Design review of a helical minibinder against a bacterial PIN domain

The site on this PIN domain from Pseudomonadota poses a problem of mixed chemistry. Aromatic and aliphatic side chains from its helices and an adjoining loop lie among acidic and basic ones, so a binder has to cover an oily surface while accommodating the charges beside it. Nothing here has been assayed: the structures are computed, and each effect on binding is a model's prediction.

Target sequence: MKVAIDTNILVRLFVIDDEKQHRQSLEILDQAENIIIPTTVFCETIWVLRRLYQQSNHDIYYKLSYFLTHPKLIYAQAEVEAGFAFMQEGGDFADGVNEYAGSQLGAESFATFDQKAIKLFKKLGKNIYSHS

Starting binder, 63 residues: MTKEEIEKEIKILKEQMNKTLFIILEFFIEGEKSEEDRKEYEKALKIQIEQQKELKELRKMLQ

Folding the sequences together gives this model.
């Protein structure tokens, strides 16, 4: 069976404060033919690990990139890679995803009020929307 | 314990928890799972659960 998973299933693999839920998540991953992880699930999982479990961008990237080597996992690789690239520069994963996904839909620039994100995107050569 | 000592212990514990978590993730990623792999996973899982409890206690000491 090909199974799409939600944020809670994915979080329980990386935060083992509930043994039952961890084992249930692992069993789903073991029994499924493929595991589909929507990009929004990555965004939510990384936010939870950062904010609620106080994990660093480096540790989150290192653990997730290792986990994602399994061939049964199916996800939007280009979007997730864009999120990781922005996260590696110190930005938010979701901002990297949003900038990339917008560009794939035809956006010529990215608009945000987040001054840290603006600085980082400009450093990376991305076109930030501005008005005079 | 001082606030600085507690924060240092939290940092050390988080590094150890990351190492233990990689053993758990390796169990998922490997295709063929031997009895030895299952034993290592079960041991790592018990360690991670205790580490999580210890982390919660250390964070309470900072409040």
């Amino acid at each position: 069976m090909k199974v799409a998973i939600d944020t809670n299933i994915l979080v329980r693999l990386f935060v083992i404060d509930d043994e039952k839920q961890h084992r249930q998540s692992l069993e789903i991953l073991d029994q499924a033919e493929n595991i589909i992880i929507p990009t929004t699930v990555f965004c939510e999982t990384i936010w939870v690990l950062r904010r609620l479990y106080q994990q660093s961008n480096h540790d989150i990237y290192y653990k997730l990139s290792y986990f994602l080597t399994h061939p049964k996992l199916i996800y939007a690789q280009a979007e997730v890679e864009a999120g990781f690239a922005f996260m590696q520069e110190g930005g938010d994963f979701a901002d990297g995803v949003n900038e990339y996904a917008g560009s794939q839909l035809g956006a010529e620039s990215f608009a945000t009020f987040d001054q840290k994100a603006i600085k980082l995107f400009k450093k990376l050569g991305k076109n930030i929307y501005s008005h005079s | 314990m001082t606030k600085e000592e507690i924060e240092k212990e939290i940092k050390i514990l988080k590094e150890q928890m990351n190492k233990t978590l990689f053993i758990i993730l390796e169990f998922f990623i490997e295709g063929e799972k031997s009895e030895e792999d299952r034993k290592e996973y079960e041991k790592a899982l018990k360690i991670q659960i205790e580490q999580q409890k210890e982390l919660k206690e250390l964070r309470k000491m900072l409040q």

The binder presents two helices. The first runs across the target's Phe14, Lys63, Tyr66 and His70, and the second follows the target's Ile16, Glu19, His22 and Arg23 and reaches Gln54. Every swap is made in the binder. Each mutant is compared with the reference, the best design up to that point, which is initially the starting sequence.

Leu45→Val, in the second helix, is predicted to leave binding about the same. Leucine touches the target's Ile16, Glu19, His22 and Arg23, whereas the shorter valine reaches only Glu19. The lost contacts appear to contribute little, but the swap offers no advantage and leucine stays.

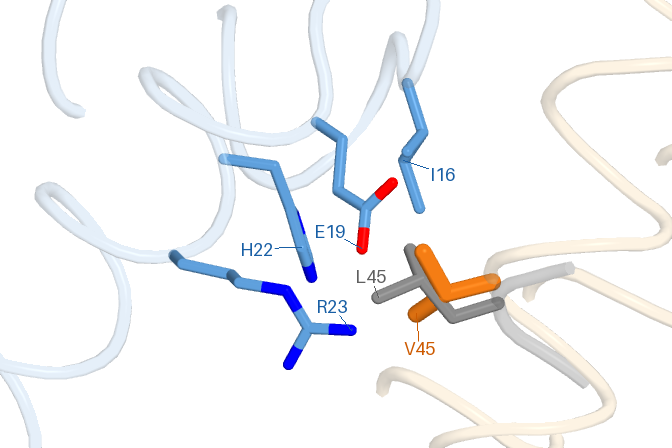
Leu45→Val beside target Ile16, Glu19, His22 and Arg23, with the old side chain in gray, the new one in orange and target residues in blue. Here and below, any dashes link polar atoms that lie close in one sampled model; the discussion ignores those that don't recur across predictions.

Phe22→Ala, in the first helix, is expected to reduce affinity. The phenyl ring lies against the target's Tyr62, Lys63 and Tyr66, while alanine only grazes Tyr66. A new hydrogen bond from the binder's Glu26 to that tyrosine does not make up the difference, which suggests that this aromatic patch needs more cover than a methyl group provides.

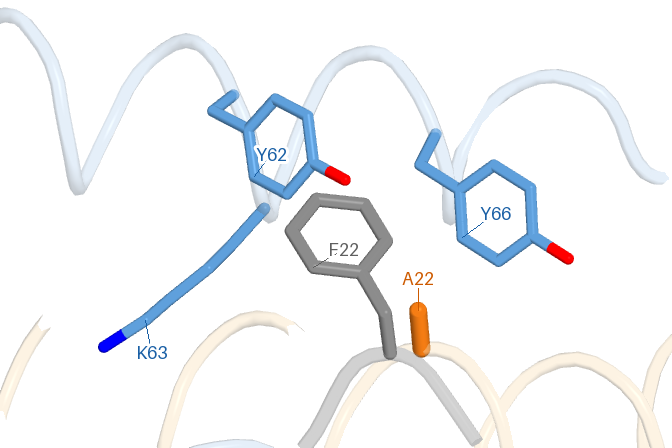
Phe22→Ala with target Tyr62, Lys63 and Tyr66.

With Leu21→Tyr, the binder is less likely to bind, by the model. Tyrosine keeps leucine's contacts with the target's Phe14 and Lys63, adds Leu13 and Ile16, and hydrogen-bonds to the Leu13 backbone. Further along the first helix, however, the binder's Leu25 loses the target's Phe14, and its Phe28 loses Phe67 and His70, each finding other partners. The rigid ring may gain its contacts at the cost of unsettling its neighbours.

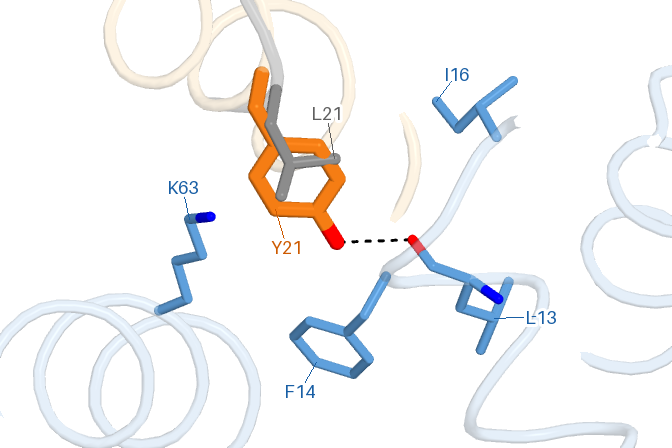
Leu21→Tyr among target Leu13, Phe14, Ile16 and Lys63.

Ile49→Phe is predicted to impair binding. This second-helix position trades contact with the target's Glu19 for contact with Asp17. The exchange alone does not explain the result, though an acidic stretch plausibly has little to offer a large nonpolar ring.

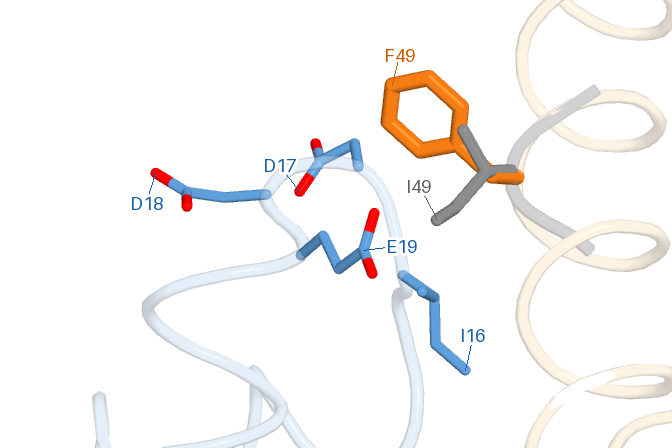
Ile49→Phe near target Ile16, Asp17, Asp18 and Glu19.

For Leu21→Glu, the prediction is weaker binding. Glutamate forms a salt bridge with the target's Lys63 but gives up leucine's contact with Phe14, and the binder's Asn18 loses its hydrogen bond to the same lysine. The ion pair seems to replace an existing polar interaction while sacrificing a hydrophobic one.

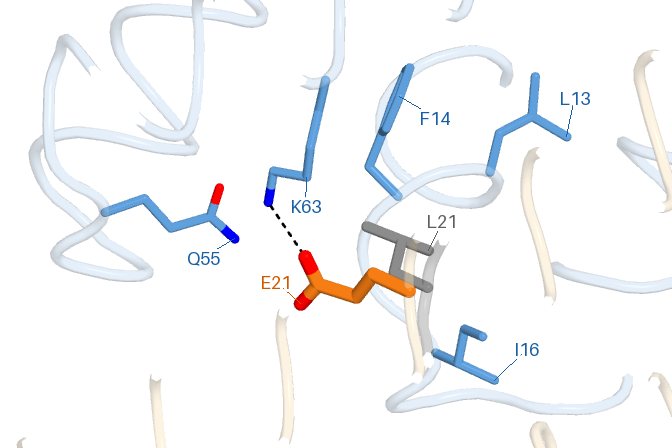
Leu21→Glu with target Leu13, Phe14, Ile16, Gln55 and Lys63.

Arg59→Tyr, near the end of the second helix, is predicted to strengthen binding. Arginine both touches and hydrogen-bonds to the target's Gln54, and tyrosine keeps the contact without the bond. Elsewhere, the binder's Leu25 gains the target's Leu13. A neutral, less flexible ring may rest more easily against this loop than a long charged chain, although the contacts do not settle the cause. This mutant becomes the reference.

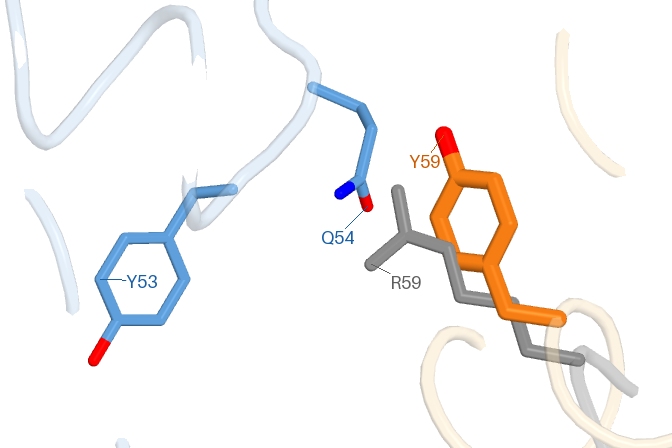
Arg59→Tyr beside target Tyr53 and Gln54.

Glu26→Lys makes no appreciable difference to predicted affinity. Either side chain merely brushes the target's Tyr66 from the first helix, so reversing the charge probably matters little at this peripheral position. The reference keeps glutamate.

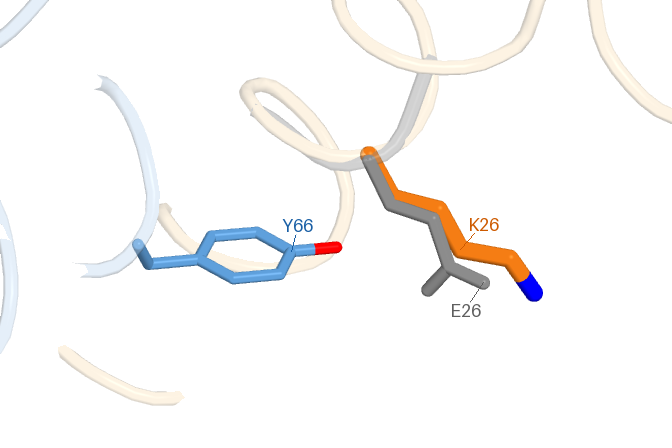
Glu26→Lys next to target Tyr66.

Leu25→Ser is expected to reduce affinity sharply. From the middle of the first helix's binding face, leucine spans the target's Leu13, Phe14 and Tyr66. Serine retains only Tyr66, and the binder's Phe28 also comes away from the target's His70. A small polar side chain presumably leaves this hydrophobic centre poorly filled.

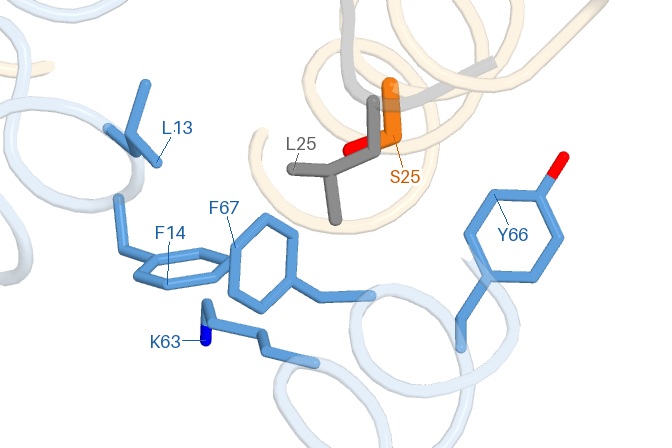
Leu25→Ser among target Leu13, Phe14, Lys63, Tyr66 and Phe67.

The Phe22→Thr mutant is far less likely to bind, by the model. In the current reference the ring meets the target's Tyr62 and Tyr66, and threonine holds only Tyr66. The binder's Leu25 also loses the target's Leu13, and its Glu42 comes close to the like-charged target Glu19. Like alanine, threonine lacks a flat face to lay against a tyrosine, which may account for both results.

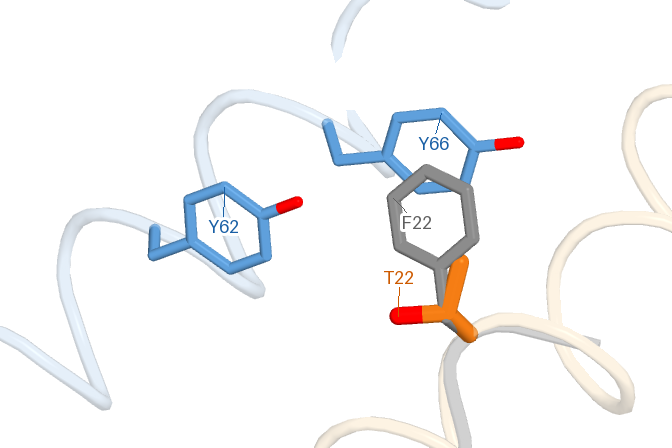
Phe22→Thr with target Tyr62 and Tyr66.

Phe28→Gly is predicted to weaken binding. Toward the end of the first helix, phenylalanine sits among the target's Leu26, Leu29, Ile35, Phe67 and His70, and glycine leaves that hollow nearly empty. The binder's Asn18 also loses its hydrogen bonds to the target's Asp59 and Lys63, and its Leu25 loses Tyr66. Both the missing side chain and glycine's poor helix propensity could contribute.

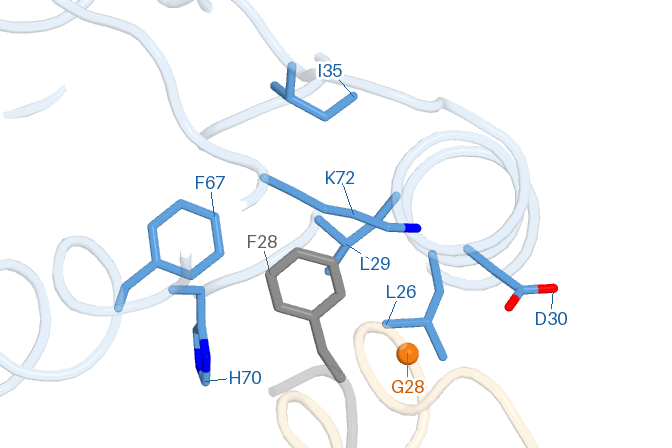
Phe28→Gly amid target Leu26, Leu29, Ile35, Phe67 and His70.

Tyr41→Phe is predicted to impair binding severely. In the reference, this second-helix tyrosine hydrogen-bonds to the target's His22 and leans on Leu26. The mutant cannot be placed reliably on the target, so its contacts are unknown. Since only a hydroxyl is removed, the bond to the histidine is probably an important anchor.

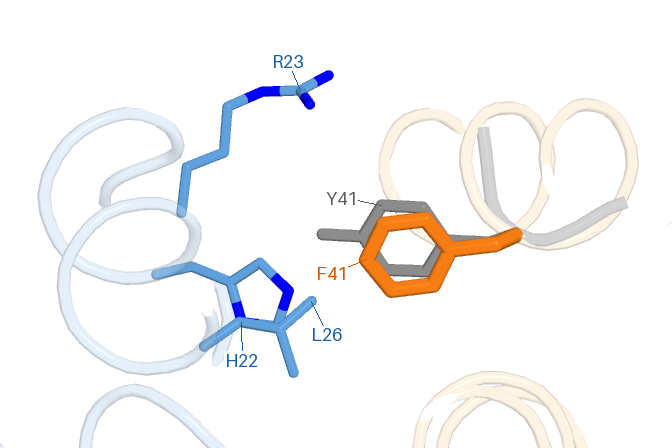
Tyr41→Phe, overlaid on the reference pose, with target His22, Arg23 and Leu26.

Phe28→Ile is expected to enhance affinity. Isoleucine keeps the target's Leu26 and adds Leu13, giving up the ring's packing against Leu29, Ile35, Phe67 and His70. Its backbone now hydrogen-bonds to His70, and the binder's Ile29 picks up Phe67. The predicted gain comes even though the binder's Lys33 loses a salt bridge to the target's Asp30 and its Arg38 approaches the target's Arg23. Taken with the glycine result, this suggests that the hollow needs hydrophobic filling, and that a compact side chain lets the helix seat better. The mutant, which also carries Tyr59, is the new reference.

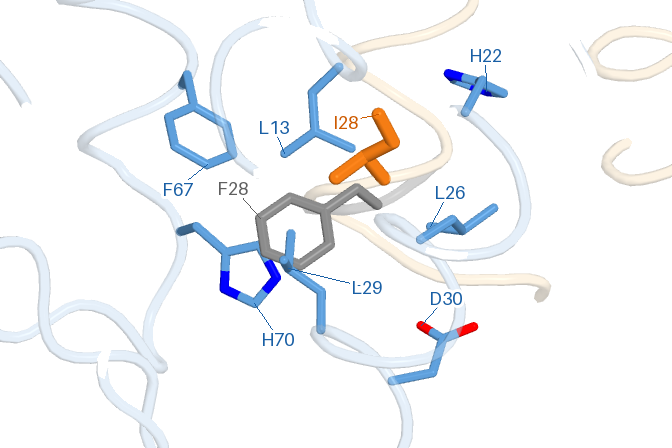
Phe28→Ile with target Leu13, Leu26, Leu29, Phe67 and His70.

Predicted binding is essentially unchanged by Ile24→Val. Both side chains reach from the first helix to the target's Ile16, so isoleucine's extra carbon appears dispensable. The swap is not carried forward.

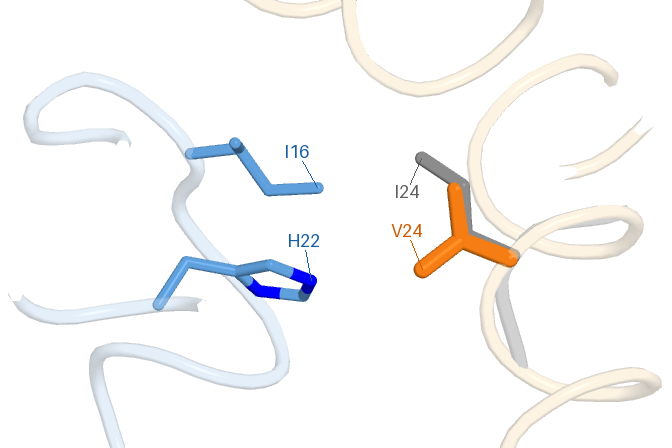
Ile24→Val near target Ile16 and His22.

Leu21→Met leaves the binder about as likely to bind, by the model. Methionine preserves the contacts with the target's Phe14 and Lys63 and extends to Ile16. Unlike tyrosine or glutamate, it is both flexible and nonpolar, which may be why it is tolerated. Leucine remains in the reference.

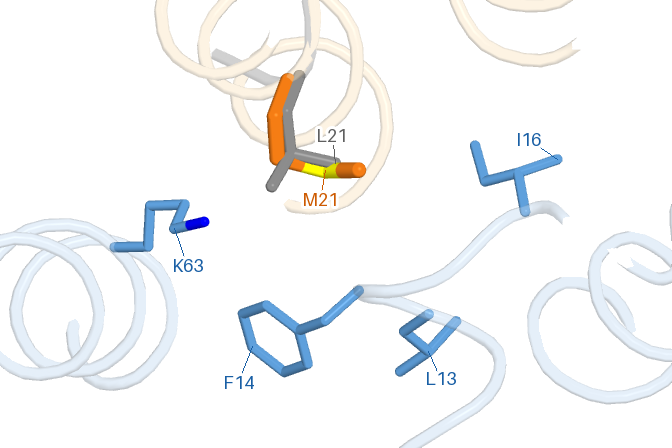
Leu21→Met among target Leu13, Phe14, Ile16 and Lys63.

Leu25→Glu is predicted to weaken binding. Glutamate touches the same target residues as leucine does in this reference, namely Phe14, Lys63 and Tyr66, but forms no salt bridge with the lysine. The binder's Phe22 meanwhile loses the target's Tyr62 and Lys63. Glutamate's methylenes can imitate some of leucine's packing, but its carboxylate is probably costly to bury between aromatic rings.

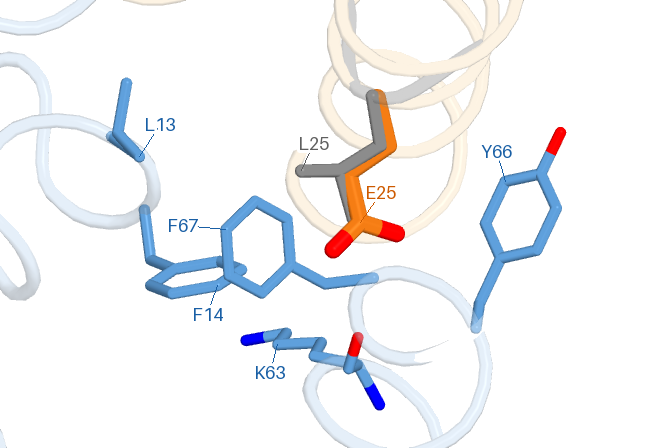
Leu25→Glu with target Leu13, Phe14, Lys63, Tyr66 and Phe67.

A large drop in affinity is expected from Leu25→Asp. The model finds no dependable arrangement for the complex, so nothing can be said about what replaces leucine's contacts with the target's Phe14, Lys63 and Tyr66. Aspartate has glutamate's charge with less hydrocarbon, and its similarity in outcome to serine suggests that short polar side chains suit this position least.

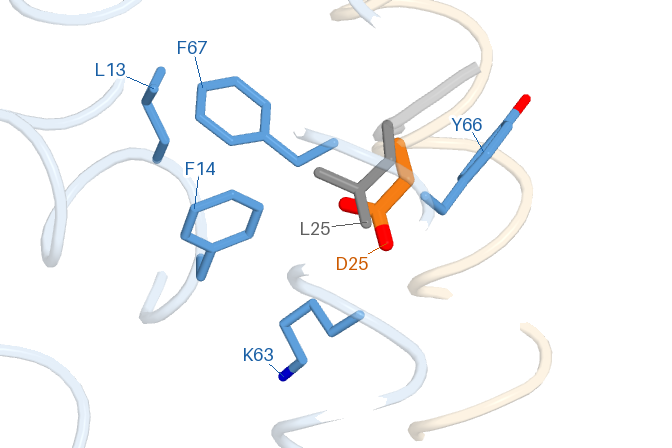
Leu25→Asp with target Leu13, Phe14, Lys63, Tyr66 and Phe67.

Phe22→His is predicted to have little effect on binding. Histidine keeps the target's Tyr66 while losing Tyr62 and Lys63. Threonine also kept only Tyr66 and fared much worse, albeit in an earlier reference, so the list of partners cannot explain the difference. A flat ring against Tyr66 may be what counts. The reference retains phenylalanine.

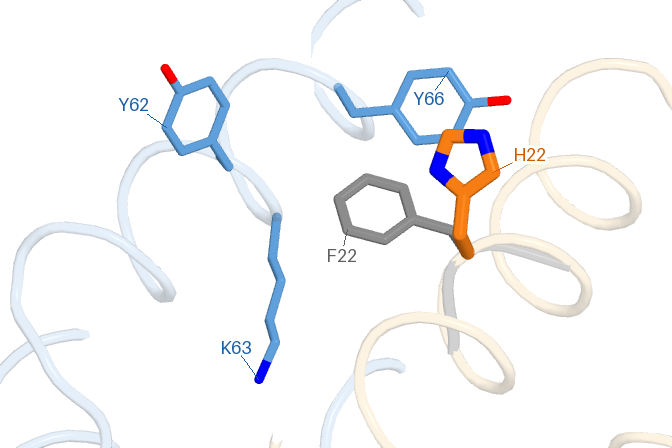
Phe22→His beside target Tyr62, Lys63 and Tyr66.

With Leu45→Trp, predicted binding is much weaker. Leucine here touches the target's Ile16 and His22. Tryptophan leaves Ile16 and spreads over Glu19, His22, Arg23 and Leu26, and the binder's Tyr41 loses its hydrogen bond to the target's His22. Because the smaller valine was tolerated, crowding is the likely cause, and it removes the same bond implicated by Tyr41→Phe.

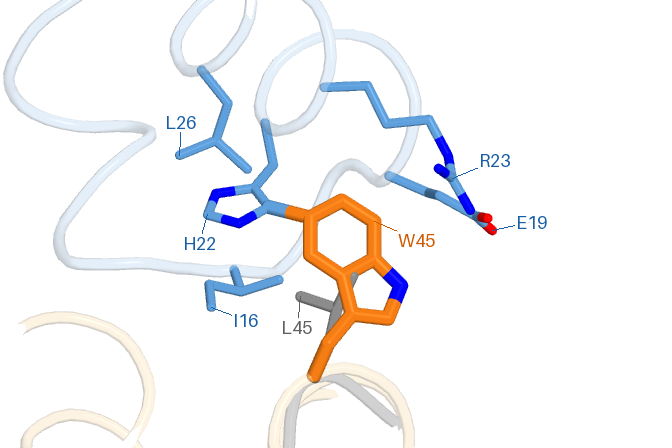
Leu45→Trp among target Ile16, Glu19, His22, Arg23 and Leu26.

The best design overall is therefore Phe28→Ile + Arg59→Tyr. It is far more likely to bind than the starting design, by the model, and its interface is predicted with confidence.

Final binder sequence: MTKEEIEKEIKILKEQMNKTLFIILEFIIEGEKSEEDRKEYEKALKIQIEQQKELKELYKMLQ

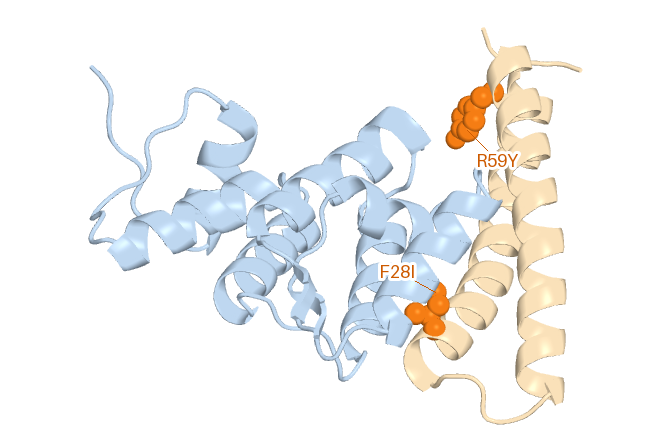
The whole final complex, with the target in pale blue, the binder in pale orange and the side chains that differ from the start as orange spheres.

For this target, the predictions favor a first helix with a well-fitted hydrophobic face. Binder position 25 does best with leucine against the target's Phe14 and Tyr66, and position 21 with leucine or methionine against the target's Phe14 and Lys63. Position 22 prefers a ring, phenylalanine or histidine, over the target's Tyr66, and position 28 a compact isoleucine beside the target's Leu13 and Leu26. On the second helix, they favor Tyr41 with its hydroxyl free to reach the target's His22, a modest aliphatic side chain at 45, and tyrosine over arginine at 59, next to the target's Gln54. Binder positions 24 and 26 appear to allow some latitude.

The changes to avoid, on the same predictions, are short polar or acidic side chains at binder position 25, glutamate at 21, small residues at 22, glycine at 28, and bulky rings at 21, 45 or 49. An added hydrogen bond, salt bridge or patch of contact is no guarantee of better predicted binding here, and needs to be weighed against what the neighbouring side chains lose.